A protein surface rich in arginine and lysine poses a particular chemical problem: its long, charged side chains are well solvated, and a binder must compensate for the water it displaces. The site considered here, on a DUF488 domain-containing protein, mixed such residues with tryptophan, leucine and proline across loops and helices. The binder was a nanobody. All structures and binding effects described below were predicted by computation, and none was measured.

Target sequence: MSEIRIKRVYDAPAGDDGYRVLVDRLWPRGISKERAVLDDWWKDIAPSPELRKWFGHEPERFAEFAEKYRAELSTGTAAPARMRDAAAHLGAGENVTLLYGAKDPKFNQAYVLRDWMGANMTKA

Starting nanobody sequence: EVQLVESGGGVVQPGRSLRLSCAASGFTLSDGYMSWVRQAPGKGLEWIGDIADDGMADYNPSLKSLVTISRDDSTNTLYLQMNSLRAEDTAIYYCAKRVDGDPDAYDLWGKGTLVTVSS

Residues are numbered sequentially along each chain, without an antibody numbering scheme. In the starting model, the binder's CDR1 lay against the target loop carrying R25, L26, W27 and R29. CDR2 reached from that loop to the helical target residues P49, R52 and K53, while CDR3 met target W27, G30, S32, K33 and W41. Each round modified the best design so far, called the reference, and was compared with it.

Round 1 introduced G55->D/Y106->F, in CDR2 and CDR3, where neither original residue had a steady contact with the target. The calculation favored the pair, and it became the reference. Binder D55 packed against target K53 and formed a salt bridge, while F106 remained out of contact. The new charge pair was the likelier cause, although the substitutions were not tested separately.

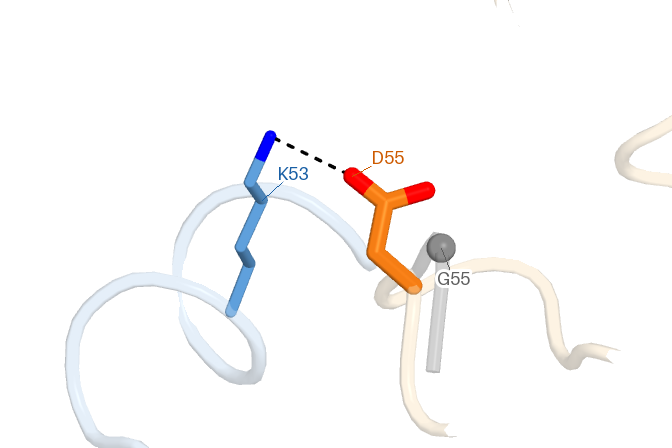
G55->D beside target K53, with the old side chain in gray, the new one in orange and the target in blue. Only one of the repeated predictions is pictured each time, with dashes for its possible hydrogen bonds; some don't hold up in repeat predictions, and the text doesn't count them.

Round 2 combined L29->F/G101->D. Binder L29, in CDR1, had no persistent partner, whereas G101, in CDR3, shared a backbone-to-backbone hydrogen bond with target K33. The change was predicted to diminish binding and was dropped. D101 packed against target W27, K33 and W41 and formed a salt bridge with K33, and further salt bridges appeared elsewhere. However, the backbone bond was lost, along with some packing by binder D53, D55 and D100. Extra charge pairs apparently could not repay a poorer fit.

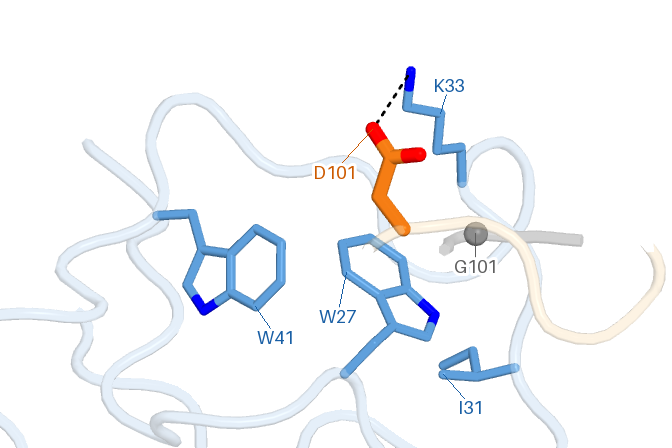
G101->D among target W27, I31, K33 and W41.

In round 3, A52->I/D53->E altered CDR2. Binder A52 had grazed target L26 and R29, and D53 had formed salt bridges with target R25 and R52 while packing against L26 and P49. This variant was strongly disfavored by the calculation and set aside. No reliable bound arrangement emerged, so its contacts could not be read. Isoleucine may have crowded the target loop, or the longer glutamate may have misplaced its charge.

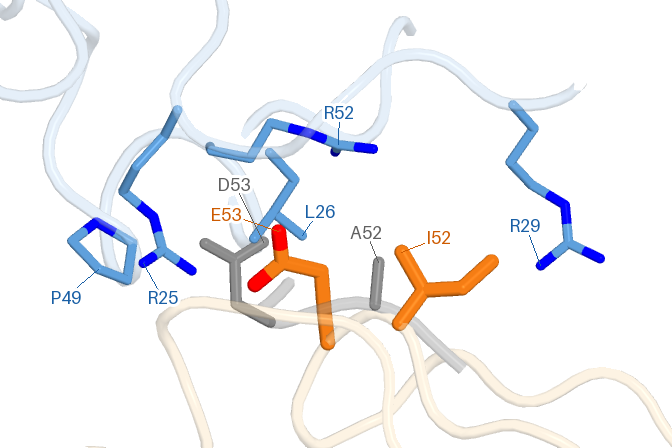
A52->I/D53->E with target R25, L26, R29, P49 and R52.

Round 4 tested A57->T/D102->R, at CDR2 and CDR3 positions that lacked steady contacts. The substitutions were predicted to boost binding, and both were carried forward. Binder T57 only brushed target R29 and R102 found no lasting partner, so the contacts did not explain the gain.

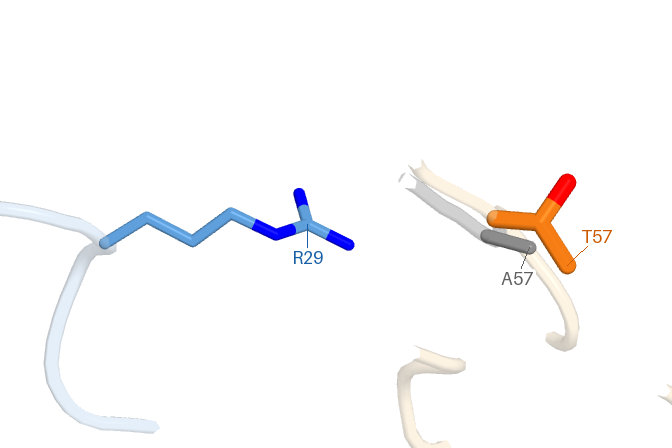
A57->T near target R29.

Round 5 reversed charges in CDR2 with D50->K/D58->R. In the reference, binder D50 formed a salt bridge with target R29, which D58 touched only lightly. The calculation strongly disfavored the reversal, and the reference stood. The variant could not be placed with confidence, plausibly because the new positive side chains repelled the arginine.

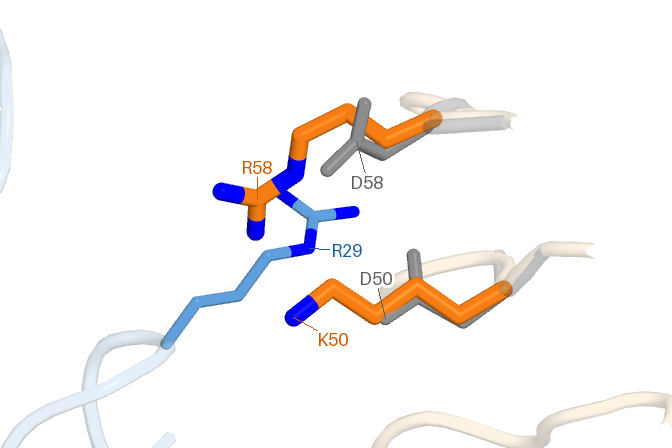
D50->K/D58->R overlaid on the reference pose beside target R29.

Round 6 made S30->V/G101->V. Binder S30, in CDR1, had a backbone hydrogen bond to target R25, and G101 had its backbone bond to target K33. Binding was predicted to diminish sharply, and neither valine was kept. V30 preserved its bond, but V101 lost the link to K33 and rested against target W27, which binder D100 no longer packed against. Together with round 2, this suggested that a side chain at position 101 obstructed the close approach of the backbones.

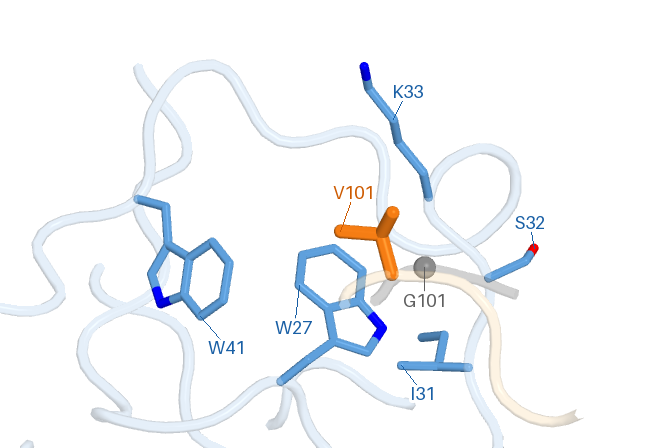
G101->V with target W27, I31, S32, K33 and W41.

Round 7 brought D31->S/D100->N. Binder D31, in CDR1, had skimmed target R25 and L26, and D100, in CDR3, had lain against target W27 and W41. The pair was heavily disfavored by the calculation and discarded. S31 made a backbone hydrogen bond to R25, while N100 bonded to the target backbone at R25 and W27 and packed against L26 and W41. Elsewhere, binder S30, D53 and D54 lost contacts, some new polar contacts formed, and binder R71 came near the like charge of target K53. This rearrangement, or the loss of negative charge, may have outweighed the new bonds.

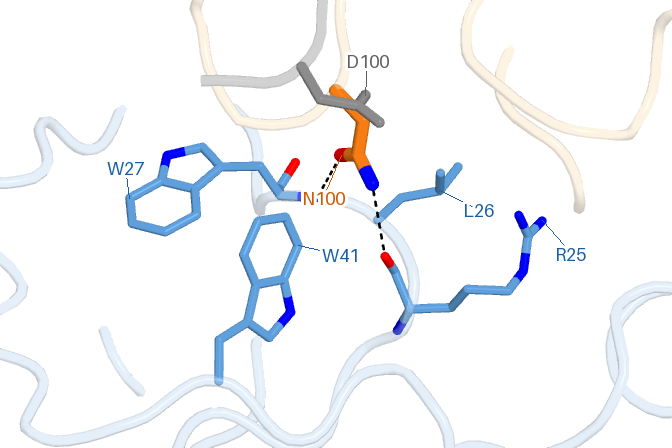
D100->N with target R25, L26, W27 and W41, the earlier binder overlaid on the new pose.

Round 8 exchanged those replacements, giving D31->N/D100->S at the aspartates beside target R25 and the tryptophans. It too was predicted to diminish binding greatly and was not retained. This time no dependable complex was obtained. Both rounds suggested that small neutral polar residues could not stand in for at least one of these aspartates.

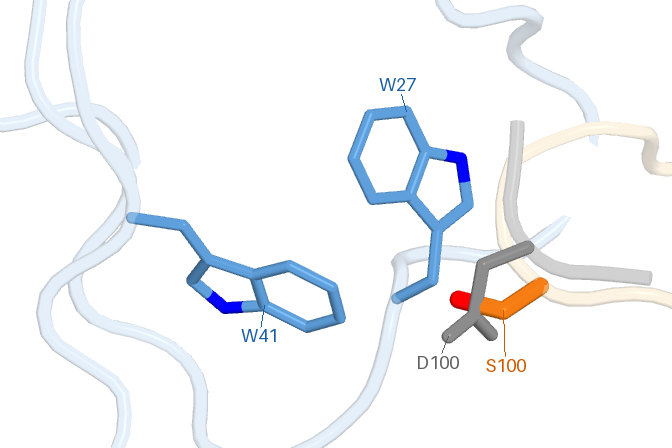
D100->S beside target W27 and W41.

Round 9 returned to CDR2 with A52->Q/M56->L. Binder A52 sat at the edge of target L26 and R29, and M56 packed against target H57. The calculation strongly disfavored the variant, leaving the reference unchanged. Its position on the target was uncertain. As in round 3, a larger residue at binder position 52 may have lacked room, although the accompanying substitution could have been responsible each time.

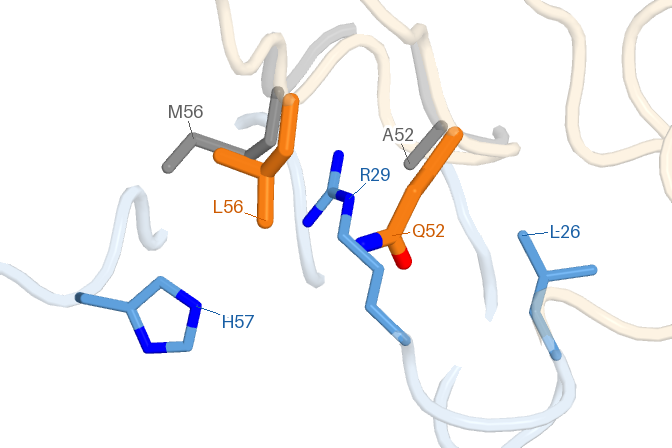
A52->Q/M56->L overlaid on the reference pose with target L26, R29 and H57.

Round 10 applied D55->G/R98->P. Binder D55 held the salt bridge to target K53, while R98, in CDR3, had no regular target contact. Predicted binding diminished steeply, so D55 and R98 stayed. G55 no longer engaged the lysine, consistent with the interpretation of round 1, but proline might also have distorted the base of CDR3.

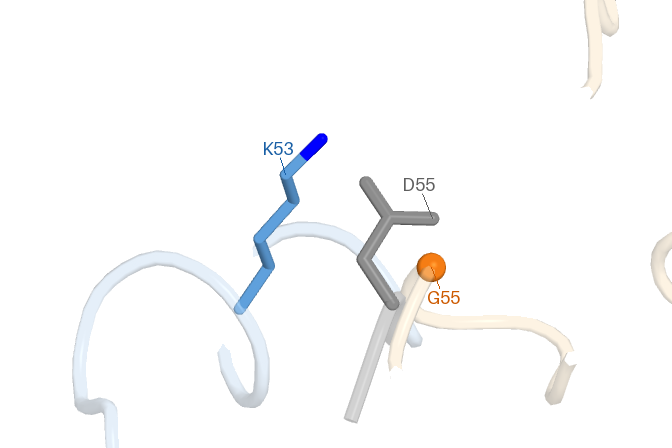
D55->G beside target K53.

In round 11, D50->N/D54->S replaced CDR2 aspartates. Binder D50 had paired with target R29, and D54 had formed a salt bridge with target R52 while packing against it and K53. The result was strongly disfavored by the calculation and was dropped. No trustworthy binding geometry was found. Asparagine and serine can form hydrogen bonds, but the charge itself probably mattered at one or both positions.

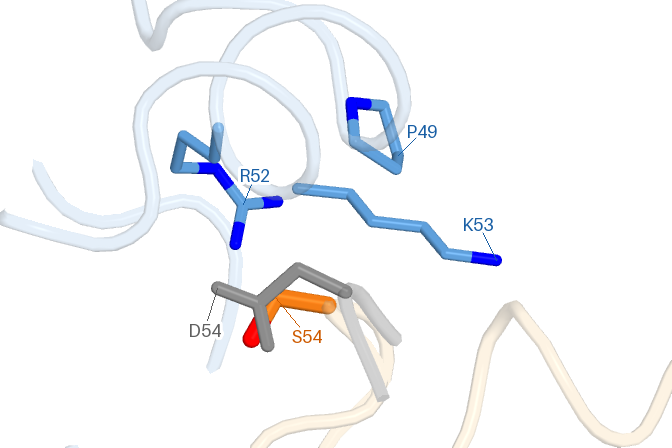
D54->S overlaid on the reference pose near target P49, R52 and K53.

Round 12 examined Y33->W/D53->Q. Binder Y33, in CDR1, rested on target L26 and R29, and D53 bridged target R25 and R52. These substitutions were predicted to diminish binding severely and were not adopted. The model settled on no clear arrangement. Glutamine lacked the charge to pair with the arginines, and the larger indole may have fitted the loop poorly.

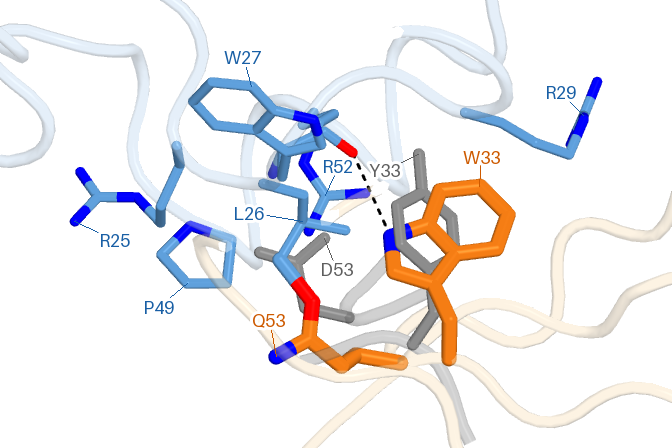
Y33->W/D53->Q with target R25, L26, W27, R29, P49 and R52.

Round 13 introduced G32->L/D100->L. Binder G32, in CDR1, had made glancing contact with target L26, and D100 had packed against target W27 and W41. The calculation disfavored the leucines by a wide margin, and the reference remained. Without a reliable complex, the cause could only be inferred: crowding at position 32, or loss of the charge at position 100, as in rounds 7 and 8.

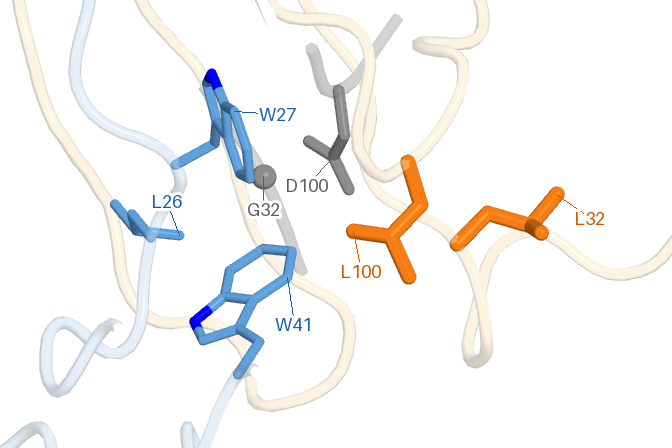
G32->L/D100->L near target L26, W27 and W41.

Round 14 made G32->A/Y33->M, changing the binder glycine next to target L26 and the tyrosine lying on target L26 and R29. Binding was again predicted to diminish greatly, and the pair was rejected. The variant had no well-defined placement. Even a methyl group may have been too much at position 32, or flexible methionine may have been a poor replacement for the tyrosine ring.

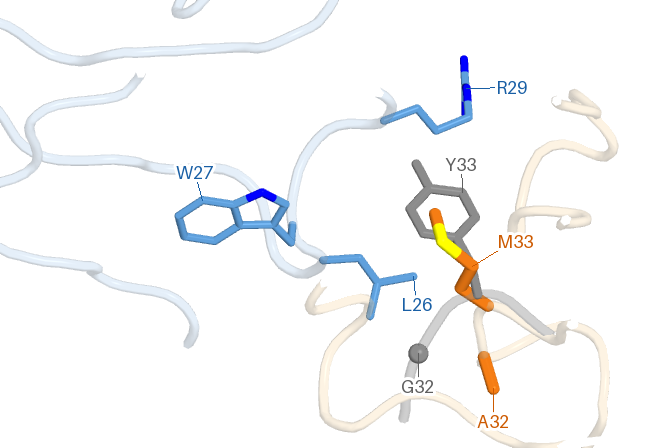
G32->A/Y33->M with target L26, W27 and R29.

Round 15 tested M56->D/V99->A. Binder M56 had packed against target H57, and V99, in CDR3, had no consistent contact. The calculation favored this pair, which became the reference. D56 formed a salt bridge with target R29, binder D54 gained packing against target P49, and A99 stayed out of contact. Trading a nonpolar contact for a charge pair plausibly suited this basic surface, although a contribution from A99 could not be excluded.

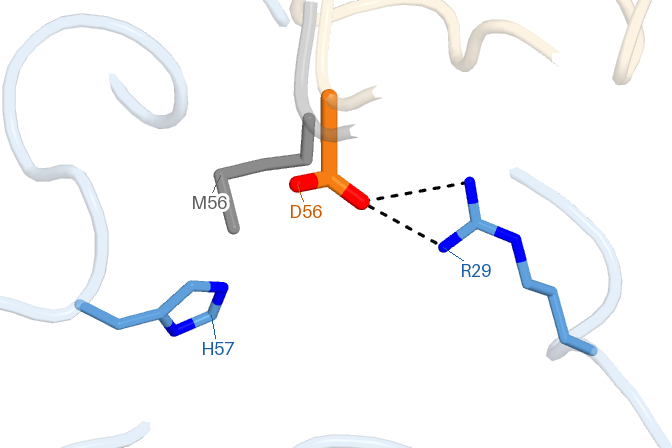
M56->D with target R29 and H57.

The best design overall thus carried G55->D/M56->D/A57->T/V99->A/D102->R/Y106->F. It was strongly favored over the starting nanobody by the calculation, and its interface was predicted with confidence.

Final nanobody sequence: EVQLVESGGGVVQPGRSLRLSCAASGFTLSDGYMSWVRQAPGKGLEWIGDIADDDDTDYNPSLKSLVTISRDDSTNTLYLQMNSLRAEDTAIYYCAKRADGRPDAFDLWGKGTLVTVSS

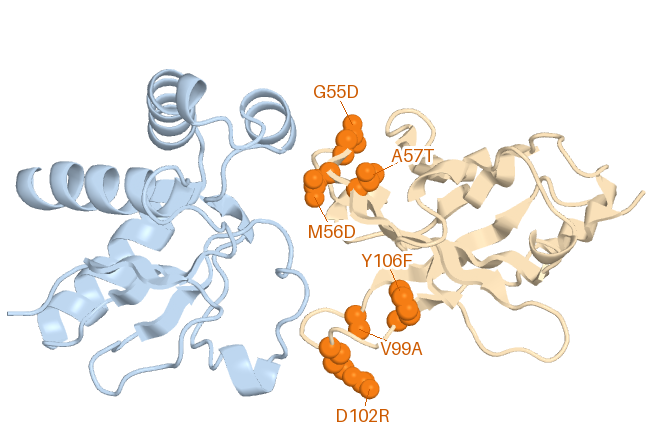
The whole final complex, with the target in pale blue, the binder in pale orange and the side chains that differ from the start as orange spheres.

For this target, the predictions favored an acidic CDR2 built from short side chains. Binder D50 and D56 paired with target R29, D53 with target R25 and R52, D54 with target R52, and D55 with target K53. In CDR1, they favored a backbone bond from position 30 and a salt bridge from D31 to target R25, with Y33 lying on target L26 and R29. In CDR3, they favored D100 against target W27 and W41, glycine at 101 for the backbone bond to target K33, and P103 against target G30, I31 and S32.

Variants that neutralized or reversed the interface aspartates, lengthened D53, replaced Y33, or enlarged binder G32, A52 or G101 were disfavored, although paired substitutions left each individual effect uncertain. Added negative charge was favored where it reached a basic target residue while preserving the close fit of the surrounding loops.